Student: The target is a DUF4197 domain-containing protein from Gammaproteobacteria. Its site combines a helical surface with a proline-rich loop.

Target sequence: MKKHLMMAGLSCLLLSSQVAHANWWEKGVDMYKEMQTSQQNDDSTANDMSSQFSAEELQKAFRQALNIGAENVIAKLGVENGFNLDPKAHISLPSSLQSVHKMLDRFGYGQLTDNLELKLNQAAEEATPQAKALFMNAIQEMSFDDVRKIYQGADDSATLYLKSKTADKIRTQMGPIVNAKLQEVGALQVYEQIRAKYQSYPLVPNINADLQQHVLDKGIDSIFLYLAEQEKAIREDPAKQTTELLKKVFQK

The starting minibinder, 63 residues long: DSEEEIEAKKIKFEKAVIAMKKRLGLTDEQVEFARFIFDEHIALGDMPVDDIIKAVDNYFANQ

The two are predicted to dock like this:
Amino acid sequence: MKKHLMMAGLSCLLLSSQVAHANWWEKGVDMYKEMQTSQQNDDSTANDMSSQFSAEELQKAFRQALNIGAENVIAKLGVENGFNLDPKAHISLPSSLQSVHKMLDRFGYGQLTDNLELKLNQAAEEATPQAKALFMNAIQEMSFDDVRKIYQGADDSATLYLKSKTADKIRTQMGPIVNAKLQEVGALQVYEQIRAKYQSYPLVPNINADLQQHVLDKGIDSIFLYLAEQEKAIREDPAKQTTELLKKVFQK
Amino acid sequence: DSEEEIEAKKIKFEKAVIAMKKRLGLTDEQVEFARFIFDEHIALGDMPVDDIIKAVDNYFANQ
Repeated sequence: MKKHLMMAGLSCLLLSSQVAHANWWEKGVDMYKEMQTSQQNDDSTANDMSSQFSAEELQKAFRQALNIGAENVIAKLGVENGFNLDPKAHISLPSSLQSVHKMLDRFGYGQLTDNLELKLNQAAEEATPQAKALFMNAIQEMSFDDVRKIYQGADDSATLYLKSKTADKIRTQMGPIVNAKLQEVGALQVYEQIRAKYQSYPLVPNINADLQQHVLDKGIDSIFLYLAEQEKAIREDPAKQTTELLKKVFQK
Repeated sequence: DSEEEIEAKKIKFEKAVIAMKKRLGLTDEQVEFARFIFDEHIALGDMPVDDIIKAVDNYFANQ
């Protein structure tokens, strides 16, 4: 039995992502070394699409792609039911409250934990528009190391680079915002009602769920998940892009 | 805790609750509640299994 220590679904998804990143890093390092040995300021050869563009042009294109993607993702998730009704983004109760839900549901109090789950999603939905400025600033301030390697990489390589450089700062800045939204939607009050009811039963342990951390982790993961999908769409279908730079750089 | 350590704790708890059921005349519902209490404390890692057993035993013995 798992159980909570062996949450294979979510952990497997994260581990699969890490394995993909590890294999990708090795390939990216080899390409970086090869690009450095052939680096010159003259125009690239006719057969090398990556050398056709300056590093500055590639950085501008990736910033445009990430900005467009972030706008779209925040507009998608930062509305009523944007998280709640999206199966990929929906925020379930933290694992520490799953058995609490089962117990309370058995005794006719499952509405408390259902209401909390709804309010976790509402808090994420209401906090996400305030994330917009944080994401846009992070994209603008970020410099691209090895931008040609990112261009030649996977269709989500710019998103993964952004995540690696900025996610901790974004979490730190979003923490107070998420906590304020949890209070505003009444999630913290419902959580205390859940604790009081659960702890009215004999021998149950004291519970303490970090709702702020849970909503942060799930919310930010959903934003980066959809941002990666936006980057992939831009790279795969340049004819639909809104800027001439993106059409030019990602043409296939 | 490792998966092996949790399983060892579960085996120890199951032996204890079976003995409690026999000694104290526990209903099936009381045994299932005892198992729920074990599961919750093991998930949190807040009590050694011996302390969980003692707390459950004391609770049912004083009913």

How do they meet?

Tutor: Nothing here is measured; all structures and effects on binding are a model's predictions. On binder helix 2, F33, I37, H41 and L44 line the target's P202 to P205 loop, F36 rests on target M103 and Y198, and E40 hydrogen-bonds to target S99 and Y198. Helix 3 reaches the loop through Y59. Each candidate is built on and compared with the best design so far, the template.

Student: What does H41L do?

Tutor: It is computed to be unfavorable. H41 hydrogen-bonds to the backbone of target L203 and lies against P205. Leucine cannot form that bond, which may be why this candidate has no reliable placement.

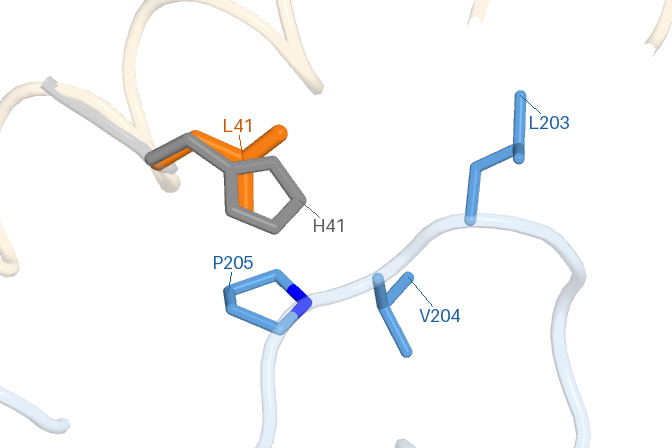
H41L is overlaid on the template's pose near target L203, V204 and P205, with the old side chain gray, the new orange and target residues blue. These views use one predicted model apiece and draw its polar contacts as dashes; some don't hold up in repeat predictions, and the text doesn't count them.

Student: And Y59S?

Tutor: This candidate is expected to be a weaker binder. The tyrosine covers target P202 and L203, and with serine the docking becomes uncertain. Serine is probably too small and polar to shield that hydrophobic stretch.

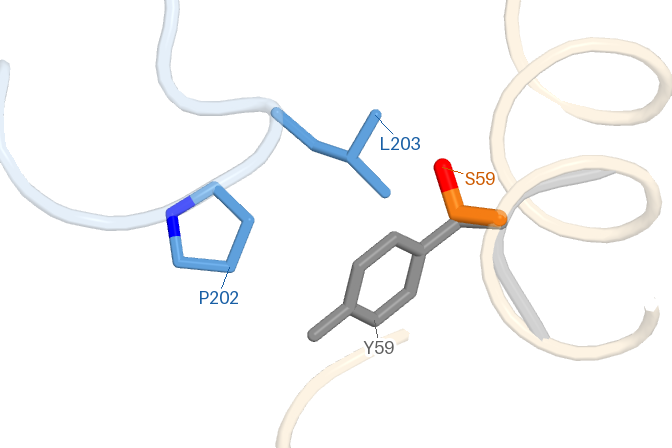
Y59S is overlaid on the template's pose beside target P202 and L203.

Student: What about E3M?

Tutor: It is computed to be neutral, so the template stays. The binder's pose shifts, but neither side chain at this helix 1 position keeps contact with the target.

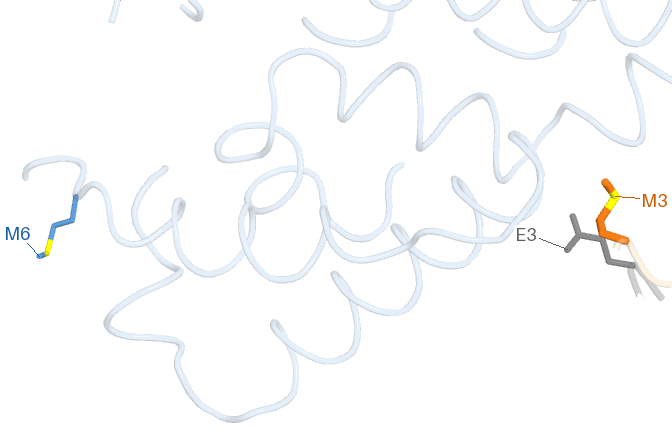
E3M is shown with target M6.

Student: How does F33Y+L44I fare?

Tutor: The pair is computed to be favorable and becomes the template. Y33 keeps phenylalanine's contact with target P202, adds a hydrogen bond to its backbone and reaches F107. I44 sits on target P205, as leucine does. The new contacts point toward tyrosine, but this candidate cannot separate the two mutations.

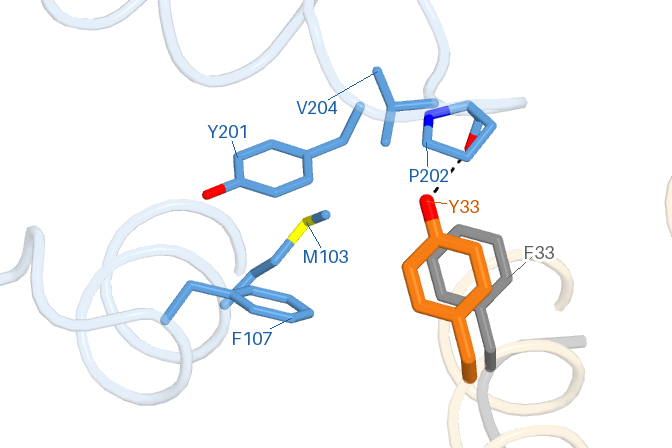
F33Y is shown among target M103, F107, Y201, P202 and V204.

Student: What happens with E40F?

Tutor: A much weaker binder is expected. Phenylalanine cannot make glutamate's hydrogen bonds to target S99 and Y198, and no dependable complex emerges. The missing bonds or the ring's bulk could be responsible.

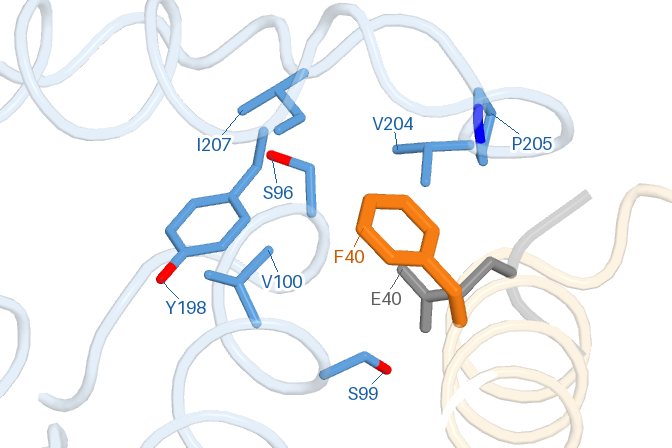
E40F is shown near target S99, Y198 and P205.

Student: And E40L?

Tutor: That mutation is computed to be favorable and is carried forward. Leucine also gives up the hydrogen bonds, but nestles against target S99, M103 and P205, while binder F36 gains target K102 and R106. So the bonds seem dispensable, and phenylalanine's problem is more likely its size or shape.

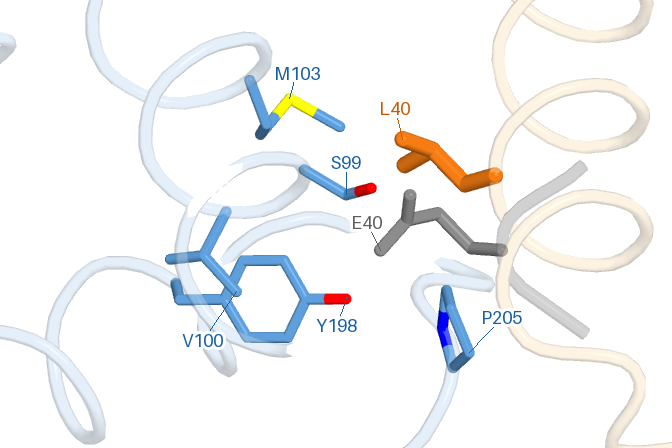
E40L is shown among target S99, V100, M103, Y198 and P205.

Student: What does Y33E do?

Tutor: It is computed to be strongly unfavorable. In this template, Y33 touches target M103, F107 and P202 and bonds to the P202 backbone. Glutamate leaves the pose in doubt, plausibly because it removes the ring and brings charge to a nonpolar patch.

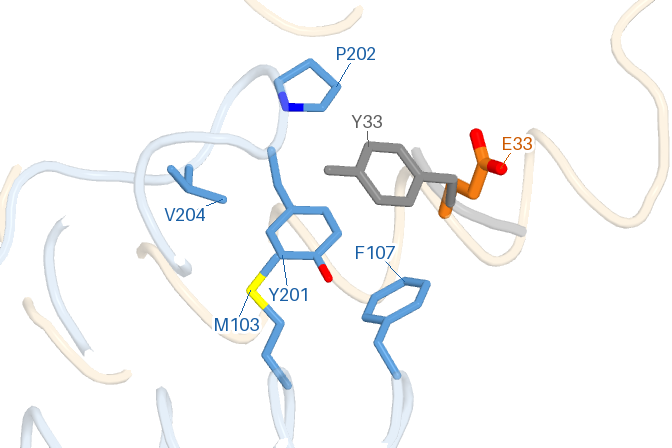
Y33E is shown near target M103, F107 and P202.

Student: What if I44L restores the starting residue?

Tutor: Predicted binding is about the same, and the template keeps I44. Leucine holds on to target P205 and adds S96 and S99 without evident benefit. This suggests that F33Y drives the earlier pair's gain, although binder position 40 differs between the comparisons.

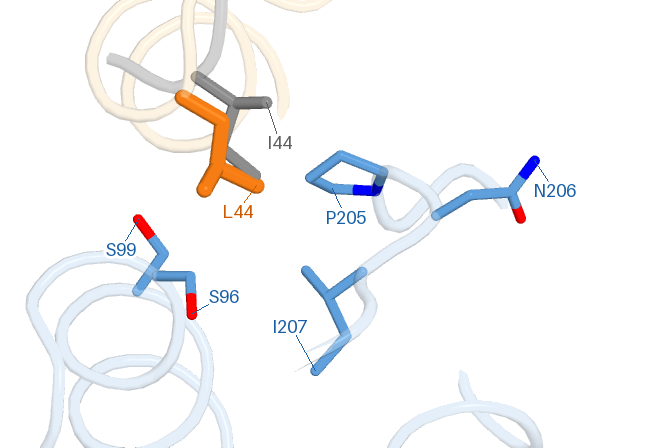
I44L is shown near target S96, S99 and P205.

Student: How about F36S+A43L?

Tutor: This is expected to be a far weaker binder. F36 lies across target K102, M103 and R106, whereas binder A43 only grazes target S99. With both changed, no trustworthy pose remains. Serine may uncover the helical surface, or leucine may crowd it; neither can be blamed alone.

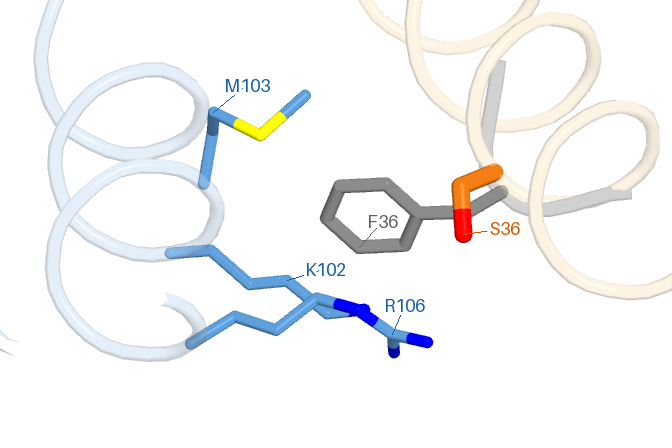
F36S is overlaid on the template's pose beside target K102, M103 and R106.

Student: And F36M?

Tutor: A stronger binder is expected, and it becomes the template. Methionine retains target M103 and R106 and trades K102 for F107, while binder L40 picks up target V100 and Y198. A flexible hydrophobic chain may settle here more easily than a rigid ring, letting its neighbor fit closer.

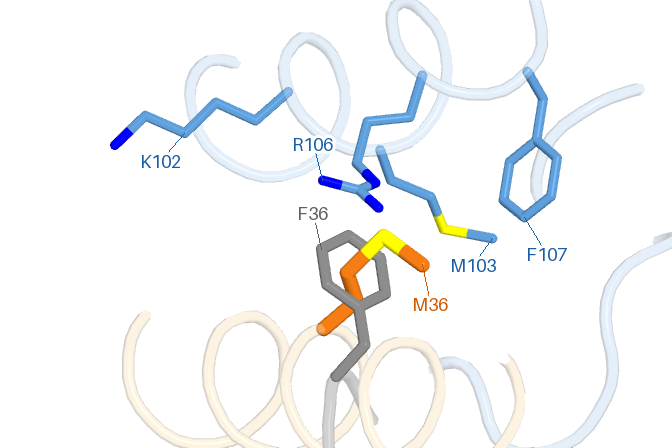
F36M is shown with target K102, M103, R106 and F107.

Student: What comes of K10R?

Tutor: It is computed to be neutral and is not kept. Both residues are positively charged, and neither engages the target steadily from helix 1. Binder Y33 gains a contact with target Y201, to no apparent effect.

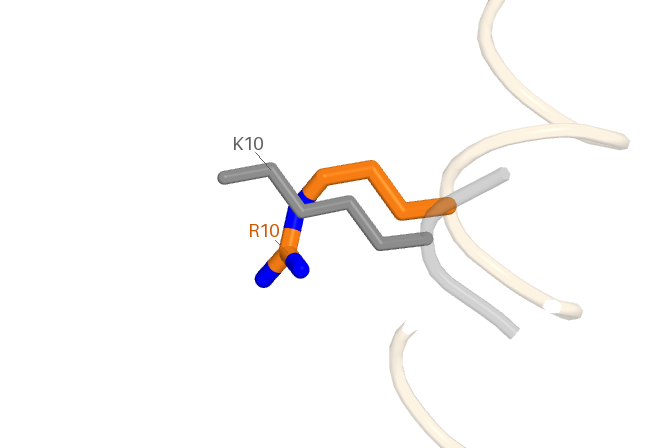
K10R is shown with no target residue close enough to draw.

Student: What about A55W?

Tutor: This mutation is computed to be favorable and joins the template. Alanine on helix 3 scarcely reaches target L203, whereas tryptophan rests against it, probably burying more of that hydrophobic side chain. Elsewhere, binder I44 gains target S96, while binder M36 and L40 lose target R106 and V100, respectively.

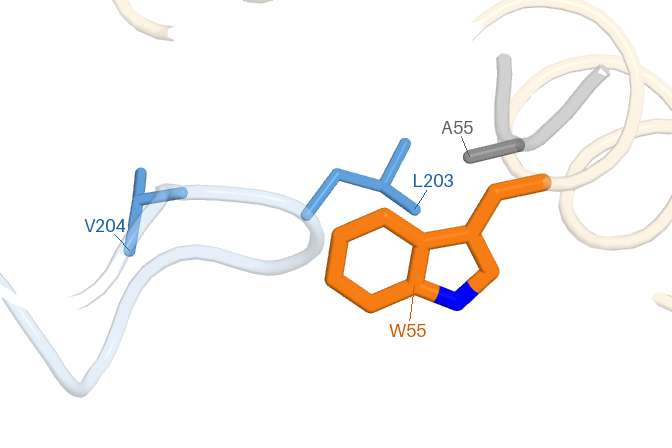
A55W is shown beside target L203 and V204.

Student: How does Y33E+L40Y do?

Tutor: Together they are computed to be highly unfavorable, with no convincing pose. At stake are Y33's hold on target F107 and P202 and L40's fit among target S99, M103, Y198 and P205. Y33E is already damaging alone in an earlier template, so the cost of L40Y is unknown, though E40F suggests that rings fit poorly.

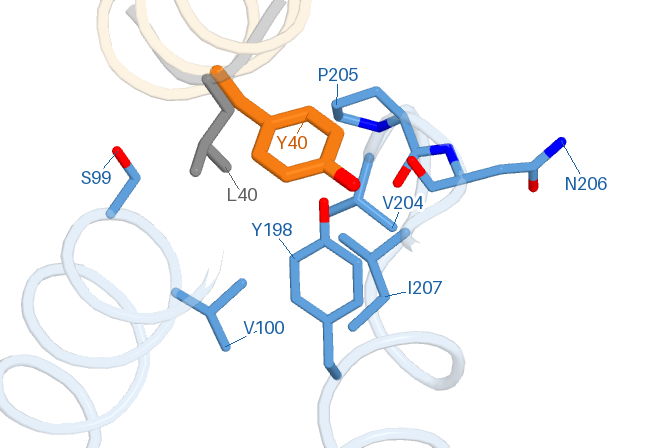
L40Y is overlaid on the template's pose near target S99, Y198 and P205.

Student: What does H41Y do?

Tutor: The candidate is expected to be a much weaker binder. Histidine's bond to the target L203 backbone and its contact with P205 give way to an uncertain placement. Tyrosine can donate a hydrogen bond, but its hydroxyl probably extends too far.

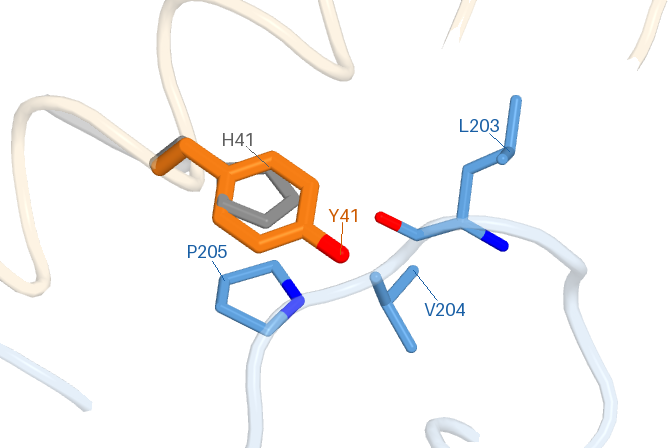
H41Y is overlaid on the template's pose beside target L203, V204 and P205.

Student: And H41W?

Tutor: It too is computed to be strongly unfavorable. The binder shifts, W41 finds no lasting contact, and L40 loses target M103. Taken with leucine and tyrosine, this suggests that the loop needs a partner both compact and able to hydrogen-bond.

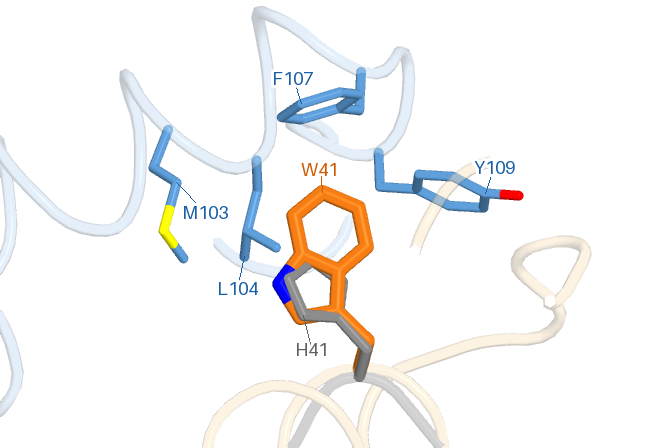
H41W is shown with the old binder overlaid on the new pose, near target M103, L104, F107 and Y109.

Student: What about K9A?

Tutor: It is expected to be a weaker binder, so K9 stays. Neither residue makes steady target contact from helix 1. Binder I44 loses target S96, but the contacts do not really explain the result.

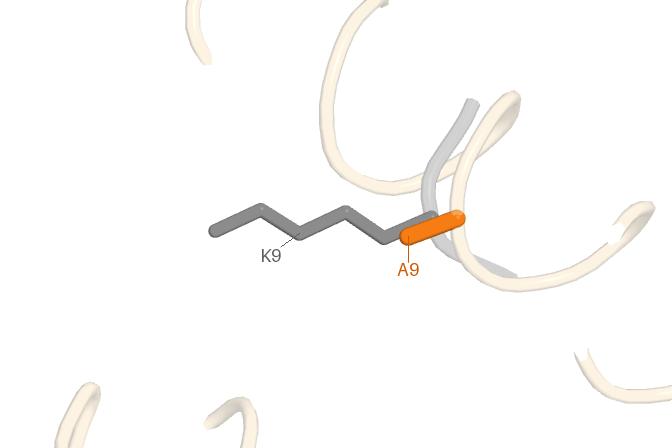
K9A is shown with no target residue within drawing range.

Student: Which design comes out best?

Tutor: The one carrying F33Y+M36 in place of F36, together with E40L+L44I+A55W. It is expected to be a far stronger binder than the start, and its interface is predicted with confidence.

Its sequence: DSEEEIEAKKIKFEKAVIAMKKRLGLTDEQVEYARMIFDLHIAIGDMPVDDIIKWVDNYFANQ

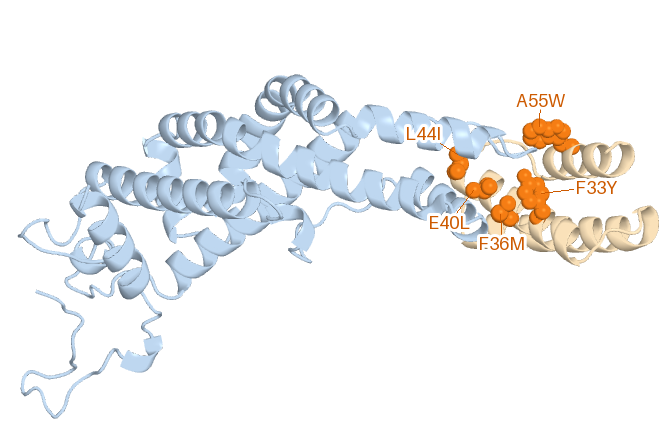
The whole final complex shows the target in pale blue and the binder in pale orange, with side chains changed from the start as orange spheres.

Student: So what does this target want from a binder?

Tutor: The predictions favor a hydrophobic face with hydrogen bonds to the target loop's backbone, from binder Y33 to target P202 and from binder H41 to target L203. On helix 2, they favor flexible M36 against target M103 and F107, medium-sized aliphatic L40 among target S99, M103, Y198 and P205, and either isoleucine or leucine at 44. Binder I37 covers target L203 and V204, though alternatives are untested. On helix 3, they favor aromatics, with W55 on target L203 and Y59 on target P202 and L203.

They disfavor glutamate at binder position 33, phenylalanine at 40, leucine or larger rings at 41, serine at 59, the F36S+A43L pair and, for unclear reasons, alanine at 9.